Ranking antibody Fv variants against a phage tail protein

The target is a phage tail protein, or possibly one domain of it. Its sequence is: MTNYTTIAGDMWDGIAYKTLGDETYTDKIIKANPEFRRLFVFPAGIVLNIPDPEPRVAGGLPPWKRGQG

The binder is an antibody Fv, starting from: VH: EVQLVQSGAEVKKPGSSVKVSCKASGGSFSYSYISWVRQAPGQGLEWMGVILPRFGILDYAQKFQGRVTITADESTSTAYMELSSLRSEDTAVYYCARTLLDRSDKKGYYWGQGTLVTVSS VL: NFMLTQPHSVSESPGKTVTISCTRSSGNSFEFVVQWYQQRPGSAPTTVIYRNKPLSSGVPDRFSGSIDSSSNSASLTISGLKTEDEADYYCQSFDYSKLRWVFGGGTKLTVL

Backbone model:
């Protein structure tokens, strides 16, 4: 899980695109933030949990995060 | 190449219902917001409600609460707006629109061509 | 209540510059984010400004938007006016207190 802080005018599909590269991850992000599921336009400053899109392999990190800590 | 194609014009009697369809092509229907907006003759734009097809995040403008139903069919990429208990003041052009695309490689909002609904006795 | 106010009409000559204002109700602390729509007679609206920025395709670069947060105002500016710019123009923004979209009342632009 990482964090994303919203900017004014953000919407779920754009947040998925910015954070996970593809709007089809929208369902995963909404599920990780159920208290906000009814918002469709965000103000600035909402902190969202961004889930990992892939199951972890041995070694603990998804492939694109290896070498980062 | 995103297109929204709406069903044809309808003439309705007061007290009946109308259901307008909006077929989307291109883009990601299930993960895009679809809004419904109407415009009475000579008047401005009036927002009616919004759906996110996959998740059922649905809000209606308070004015239409109880009379409007907005739905989507992911398998046909089609959104629907049904307005019941029609009155003469419901005569308007009804538009579907993809309200916002918050993406770096997509541009603008896409409006359907509009569907004229005439309510007269 | 959250409201967006536009002038009812504006007019200007071909080749000149016009500015259409959109003012939101006072007492709002959220960043002002605005869309602008152009509607020619008998046609569906089209988007000319998205989230304060002009669209990069299908909209001439003579259309621009601006925000002045201190005065709760946004403006659509059209330079080098052409007769095809004659249309109704609507601003739109989001009401964060009631969680809904709001349109301005529209501005009729006449090019004389």
């Amino acid at each position: 899980m990482t964090n994303y802080t919203t900017i004014a005018g953000d919407m779920w599909d754009g947040i998925a695109y910015k954070t996970l590269g593809d709007e089809t991850y929208t369902d995963k992000i909404i599920k990780a933030n159920p208290e906000f599921r009814r918002l469709f336009v965000f103000p600035a400053g909402i902190v969202l949990n961004i889930p990992d899109p892939e199951p972890r392999v041995a070694g603990g990190l998804p492939p694109w995060k290896r070498g980062q800590g | 190449e995103v297109q929204l194609v709406q069903s044809g014009a309808e003439v309705k009697k007061p007290g009946s219902s109308v259901k307008v369809s909006c077929k989307a092509s291109g883009g990601s229907f299930s993960y895009s917001y679809i809004s419904w907006v109407r415009q009475a003759p000579g008047q401005g734009l009036e927002w009616m409600g919004v759906i996110l097809p996959r998740f059922g995040i649905l809000d209606y403008a308070q004015k239409f609460q109880g009379r409007v139903t907005i739905t989507a069919d992911e398998s046909t990429s089609t959104a629907y707006m049904e307005l019941s208990s029609l009155r003469s003041e419901d005569t308007a052009v009804y538009y579907c629109a993809r309200t916002l695309l918050d993406r770096s490689d997509k541009k603008g909002y896409y409006w359907g061509q509009g569907t004229l609904v005439t309510v007269s006795s | 209540n959250f409201m967006l106010t536009q002038p009812h009409s504006v007019s200007e000559s071909p080749g000149k510059t016009v500015t259409i204002s959109c003012t939101r109700s006072s007492g709002n602390s959220f960043e002002f984010v605005v869309q602008w729509y152009q509607q020619r007679p008998g046609s569906a609206p089209t988007t000319v400004i998205y989230r304060n920025k002009p669209l990069s395709s299908g909209v001439p670069d003579r259309f621009s938007g601006s925000i002045d947060s201190s005065s709760n105002s946004a403006s659509l500016t059209i330079s080098g006016l052409k007769t095809e710019d004659e249309a109704d123009y609507y601003c739109q923004s989001f009401d964060y207190s009631k969680l809904r979209w709001v349109f301005g009342g529209g501005t009729k632009l006449t090019v004389l």

The site combines helical residues, including Asp13, Tyr17, Glu23 and Asp27, with loops carrying Met11 and the stretch from Arg37 to Pro43. Binder residues are marked VH or VL, and unmarked residues belong to the target. Numbering runs sequentially along each chain.

All structures and binding effects here are computed, not measured. Each design is compared with the parent sequence, the best so far, and its mutations carry forward only where I say so.

With tryptophan in place of VL Leu99, the interface is predicted to bind no differently. The leucine only grazes Leu39 and Phe40, while the larger ring rests against Leu39 and Pro43. That added hydrophobic contact brings no evident benefit.

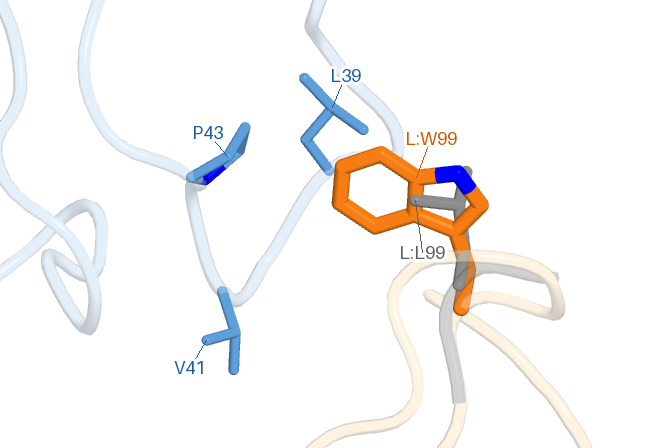
Tryptophan (orange) in place of VL Leu99 (gray), with target Leu39, Val41 and Pro43 (blue). Each close-up shows one of several predicted models, with close polar atoms joined by dashes; the discussion ignores those that don't recur across predictions.

My guess from the modelling is that arginine in place of VH Leu101 leaves binding unchanged. A glancing contact with Asp13 gives way to packing against Glu23. The charges are complementary, but no salt bridge appears.

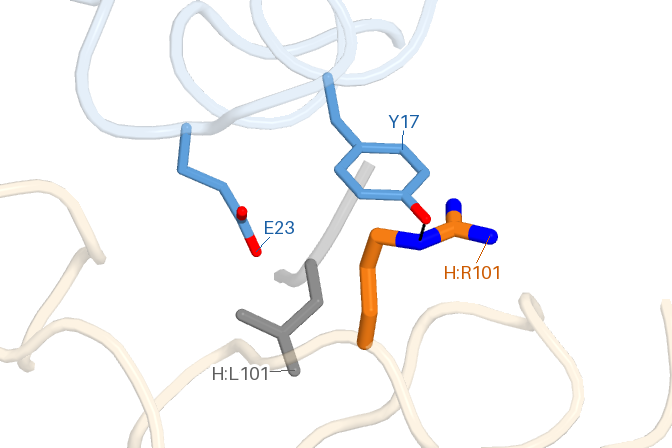
Arginine in place of VH Leu101, with target Tyr17 and Glu23.

Introduced together, glycine in place of VH Ser32 and phenylalanine in place of VH Tyr33 have no predicted effect on binding. The serine's faint contact with Asp13 disappears. The tyrosine lies against Met11, Asp13 and Phe40 and hydrogen bonds to the backbone of Trp12 and Phe40. Phenylalanine cannot make those bonds but packs against both residues, suggesting that the ring matters more than its hydroxyl.

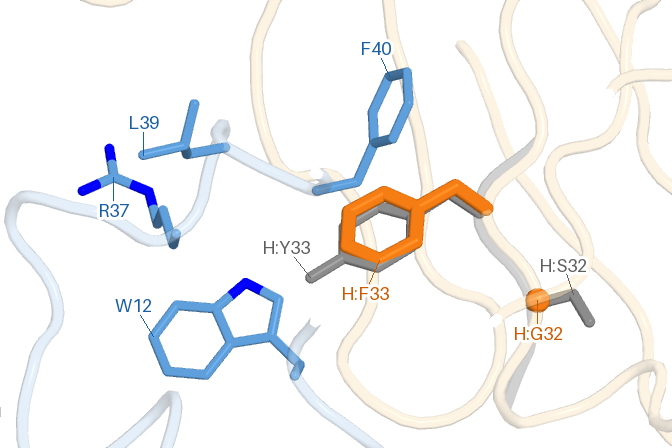
Glycine and phenylalanine in place of VH Ser32 and VH Tyr33, with target Trp12 and Phe40.

Bottom line on asparagine in place of VH Tyr31 plus leucine in place of VH Tyr33: poorer predicted binding. This removes one ring from Thr24 and Thr26 and another from Met11, Asp13 and Phe40. Lost aromatic packing is a plausible cause, but the variant cannot be placed reliably, so its contacts are unknown.

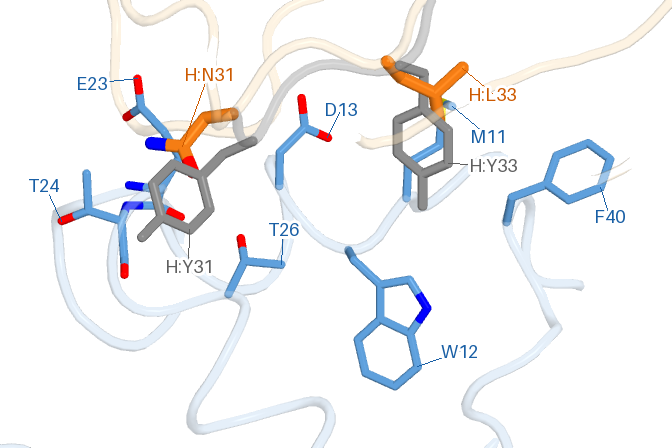
Asparagine and leucine in place of VH Tyr31 and VH Tyr33, overlaid on the parent pose with target Met11, Thr24 and Phe40.

With asparagine in place of VH Asp59 and tyrosine in place of VH Lys107, the interface is predicted to bind better. VH 59 trades packing against Phe40 for a hydrogen bond to Arg38. The lysine has no stable contact, whereas the tyrosine covers Met11 and Asp13 and hydrogen bonds to Asp13 and the Gly14 backbone. A ring with a polar tip seems suited to this partly greasy, partly acidic patch, though either mutation could supply the gain. Both enter the parent sequence.

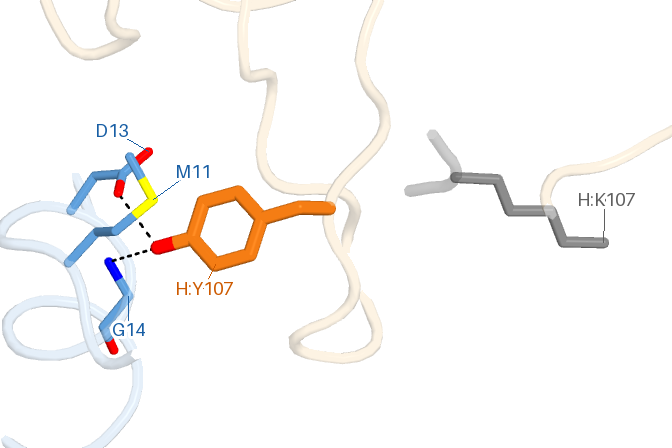
Tyrosine in place of VH Lys107, with target Met11, Asp13 and Gly14.

I expect that serine in place of VH Asp105, leucine in place of VL Val33 and alanine in place of VL Tyr96 together leave binding unchanged. The serine keeps Tyr17 but loses Lys18, and the leucine loosens the contact with Ala8. The alanine gives up Leu39, Phe42 and Pro43, including a backbone hydrogen bond. New packing of VL Phe30 against Val41 and Phe42 may compensate.

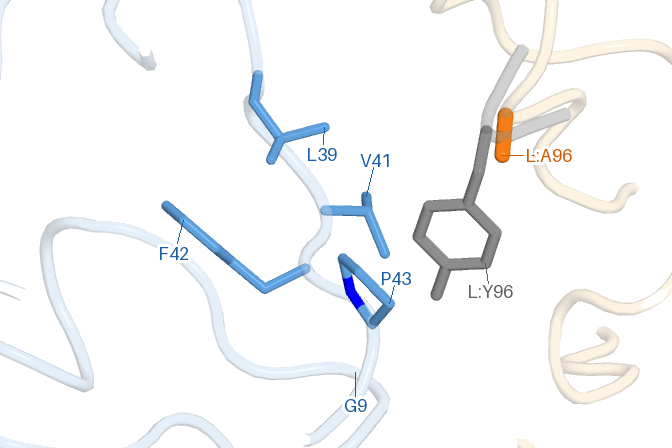
Alanine in place of VL Tyr96, with target Leu39, Phe42 and Pro43.

In this binder, histidine in place of VH Tyr107 improves predicted binding. The smaller ring keeps the packing against Met11 and Asp13 and the hydrogen bond to Asp13, but loses the bond to Gly14. VH Tyr33 gains a bond to the Asp13 backbone while shedding some packing, so the contacts do not clearly explain the gain. Histidine joins the parent sequence.

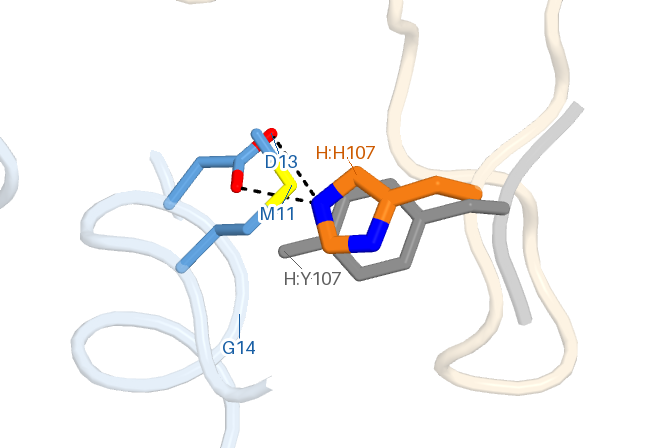
Histidine in place of VH Tyr107, with target Met11, Asp13 and Gly14.

Bottom line on threonine in place of VH Leu58: poorer computed binding. Hydrophobic contact with Phe40 gives way to a hydrogen bond from the threonine's backbone to Arg38. VH Tyr33 also loses its bonds to the Trp12 and Asp13 backbone, so the cost may be partly indirect.

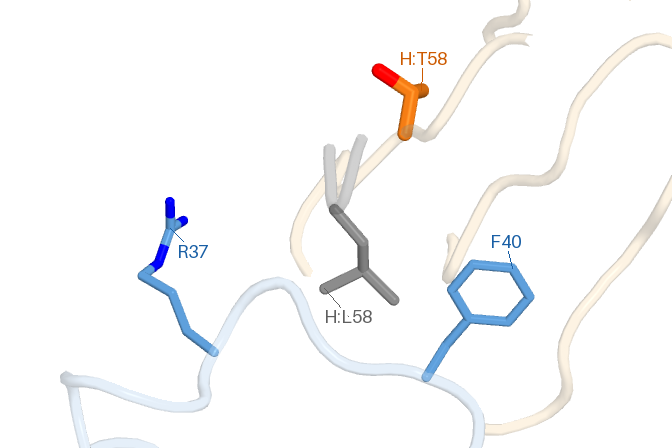
Threonine in place of VH Leu58, with target Arg37 and Phe40.

With valine in place of both VH Tyr33 and VH Arg103, and methionine in place of VL Glu31, the interface is predicted to bind far worse. In the parent sequence, the tyrosine packs and hydrogen bonds along Met11 to Asp13, the arginine brushes Tyr17, and the glutamate rests on Ala8. The tyrosine has most to lose, but this design neither separates the mutations nor yields a trustworthy pose.

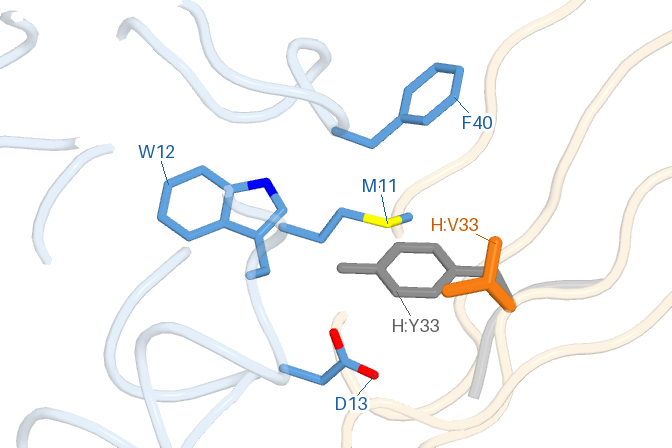
Valine in place of VH Tyr33, overlaid on the parent pose with target Met11, Trp12, Asp13 and Phe40.

My expectation is that glutamine in place of VH Tyr109 with arginine in place of VL Trp101 leaves binding unchanged. The glutamine loses only a marginal contact with Met11. The arginine drops Val41 but stays against Phe40, where its long side chain and flat tip may stand in for the ring.

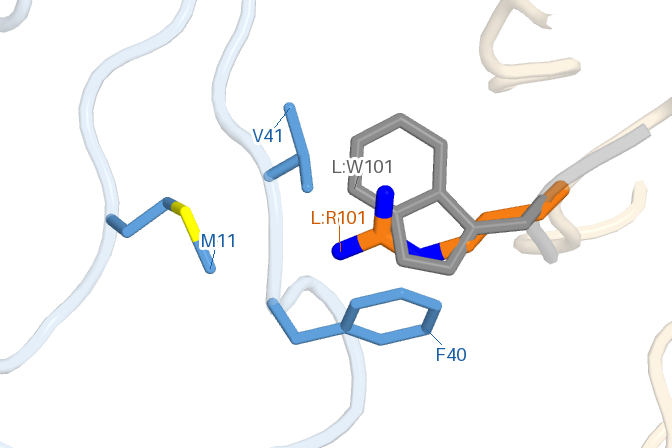
Arginine in place of VL Trp101, with target Met11, Phe40 and Val41.

Introduced together, alanine in place of VH Tyr31 and lysine in place of VL Leu99 impair predicted binding. The tyrosine's contacts with Glu23 and Thr24 vanish, as do the leucine's with Arg38 and Leu39, and the binder shifts on the target. Alanine is probably too short to reach, and lysine may be unwelcome near the positive Arg38.

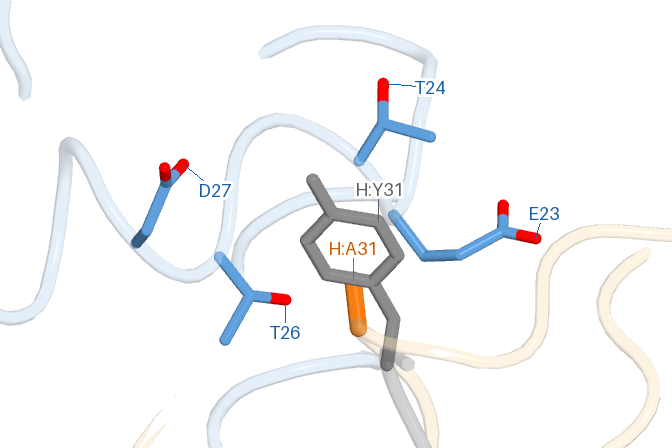
Alanine in place of VH Tyr31, with target Glu23, Thr24, Thr26 and Asp27.

Bottom line on alanine in place of VH Val50, serine in place of VH Asn59 and glycine in place of VH Thr99: poorer modelled binding. Alanine and serine both meet Phe40, but glycine loses the threonine's contact with Met11, and the pose moves. Shrinking all three side chains may leave the interface less well supported.

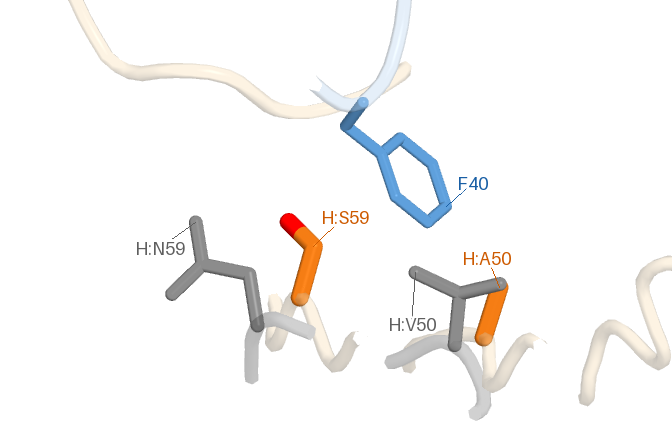
Alanine and serine in place of VH Val50 and VH Asn59, with target Phe40.

With tryptophan in place of VH Leu58 and phenylalanine in place of VH Thr99, the interface is predicted to bind worse. The tryptophan loses Phe40, and the phenylalanine leaves Met11 and merely skims Asp13. VH His107 also loses its Met11 packing and Asp13 hydrogen bond, suggesting that the added bulk disturbs existing contacts.

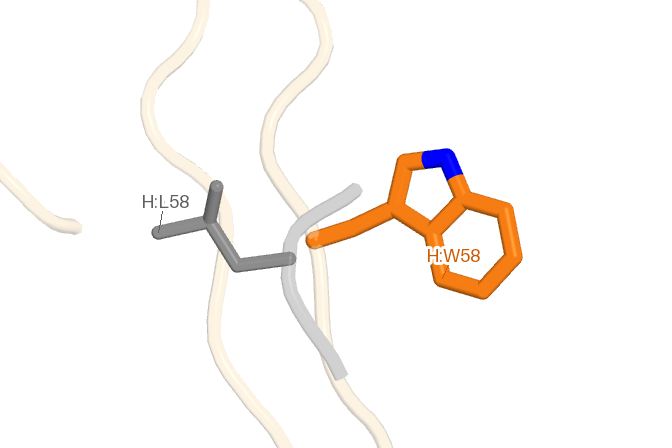
Tryptophan in place of VH Leu58, with no target residue near enough to draw.

My reading of the prediction is that valine in place of VH Tyr33, on its own, greatly weakens binding. Packing against Met11 and Asp13 and bonds to the Trp12 and Asp13 backbone dwindle to light touches on Met11 and Phe40. A short, branched side chain apparently cannot fill the space an aromatic ring occupies here.

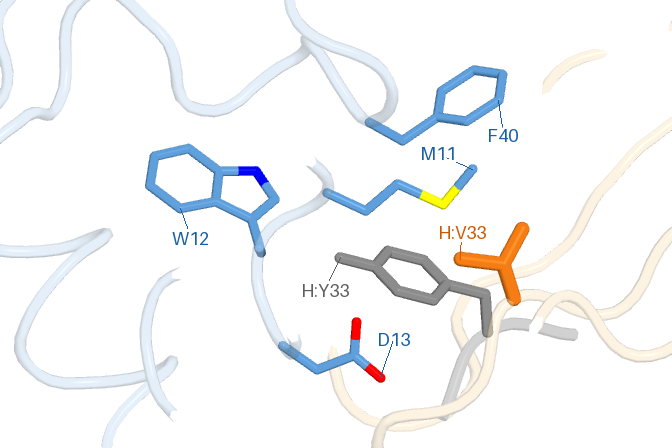
Valine in place of VH Tyr33, with target Met11, Trp12, Asp13 and Phe40.

In this binder, leucine in place of VL Tyr96 impairs predicted binding. Leucine keeps Pro43 and reaches Leu39, but loses both the packing and the backbone hydrogen bond at Phe42. That may be the cost, although the earlier design with alanine here holds level, so the effect seems to depend on the surrounding sequence.

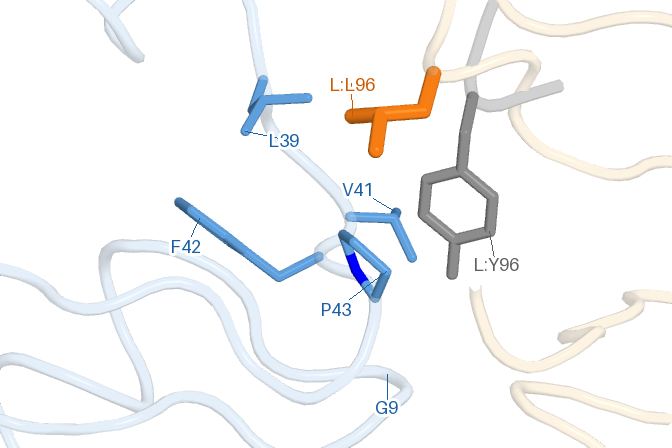
Leucine in place of VL Tyr96, with target Leu39, Phe42 and Pro43.

Bottom line on histidine in place of VH Tyr31, tyrosine in place of VH Thr99 and leucine in place of VH His107: poorer predicted binding. VH 31 still meets Glu23 and Thr24, and VH 99 adds Asp13 to its Met11 contact. The leucine, however, loses Met11 and Asp13, hydrogen bond included. That is my main suspect, though it is not tested alone.

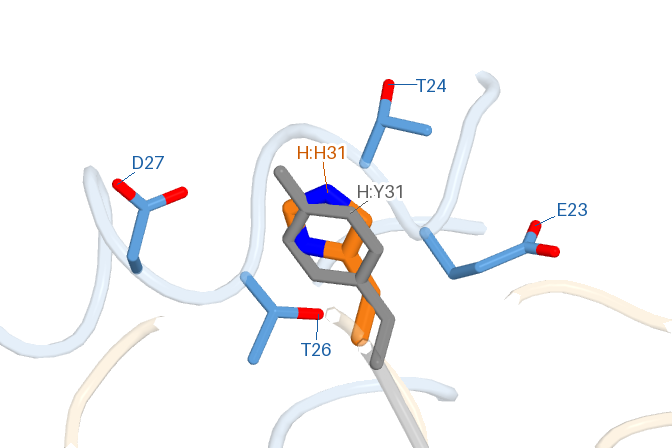
Histidine in place of VH Tyr31, with target Glu23, Thr24, Thr26 and Asp27.

With valine in place of VH Leu58 and arginine in place of VH Asp105, the interface is predicted to bind worse. The shorter valine no longer reaches Phe40, and VH Tyr33 loses its bond to the Asp13 backbone. The arginine gains a contact with Tyr17 that the aspartate lacks, apparently too little to compensate.

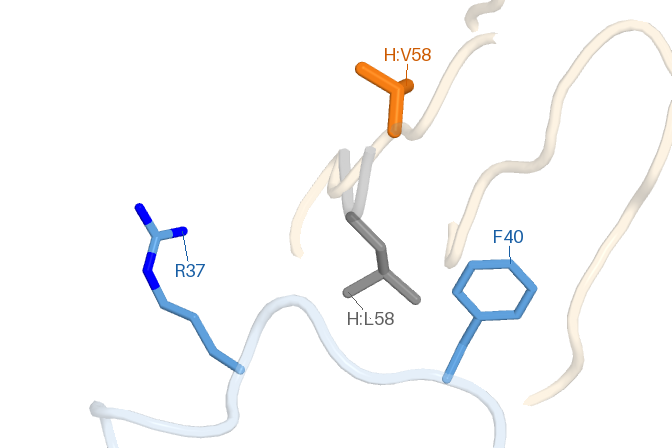
Valine in place of VH Leu58, with target Arg37 and Phe40.

I expect that threonine in place of VH Leu58, tyrosine in place of VH His107 and glutamine in place of VL Leu99 together strengthen binding. The threonine keeps only slight contact with Phe40, while the tyrosine holds Met11 and Asp13 and restores the Gly14 backbone bond. The glutamine gives up Arg38, retains Leu39 and adds hydrogen bonds to the backbone of Phe40 and Val41, which a leucine side chain cannot make. Since the threonine and tyrosine each rank lower in single comparisons, glutamine is a plausible contributor, but only the combination is tested. All three carry forward.

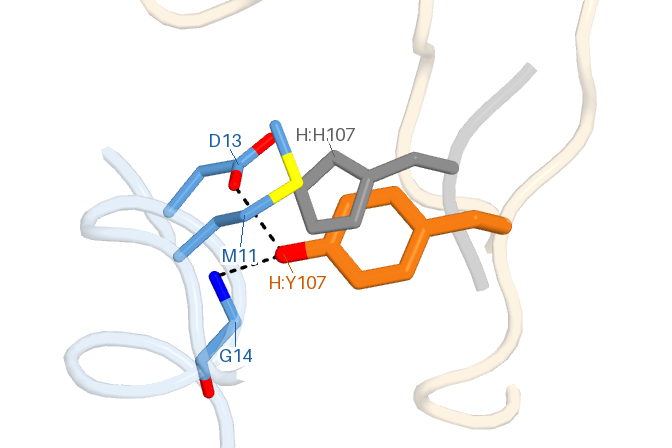
Tyrosine in place of VH His107, with target Met11, Asp13 and Gly14.

That design is the best overall and is predicted to bind far better than the start, from which it differs by VH Thr58, VH Asn59, VH Tyr107 and VL Gln99. Its interface is modelled with confidence, and its sequence is: VH: EVQLVQSGAEVKKPGSSVKVSCKASGGSFSYSYISWVRQAPGQGLEWMGVILPRFGITNYAQKFQGRVTITADESTSTAYMELSSLRSEDTAVYYCARTLLDRSDKYGYYWGQGTLVTVSS VL: NFMLTQPHSVSESPGKTVTISCTRSSGNSFEFVVQWYQQRPGSAPTTVIYRNKPLSSGVPDRFSGSIDSSSNSASLTISGLKTEDEADYYCQSFDYSKQRWVFGGGTKLTVL

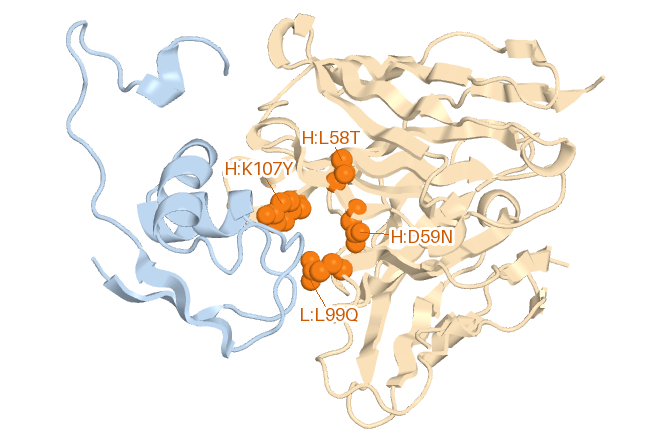
The whole complex, with the target pale blue, the binder pale orange and the side chains that differ from the start as orange spheres.

The predictions most clearly favor an aromatic ring at VH 33, beside Met11, Trp12 and Phe40. They also favor a ring at VH 107 that can hydrogen bond to Asp13, either histidine or tyrosine. In the best design, VH Tyr31, VH Arg54 and VH Phe55 cover the acidic helix around Asp27 with packing, a hydrogen bond and a salt bridge. VL Tyr96 and VL Gln99 line the hydrophobic loop from Leu39 to Pro43, with the glutamine bonding to its backbone.

What the predictions disfavor most is valine at VH 33, and they also count against leucine at VL 96. Combinations with small residues at VH 31, leucine at VH 107, or glycine or a large ring at VH 99 fare poorly too, though the blame there cannot be assigned to one position. Replacing VH Leu58 comes with a predicted loss everywhere except in the best design, so judge that position together with the mutations that accompany it.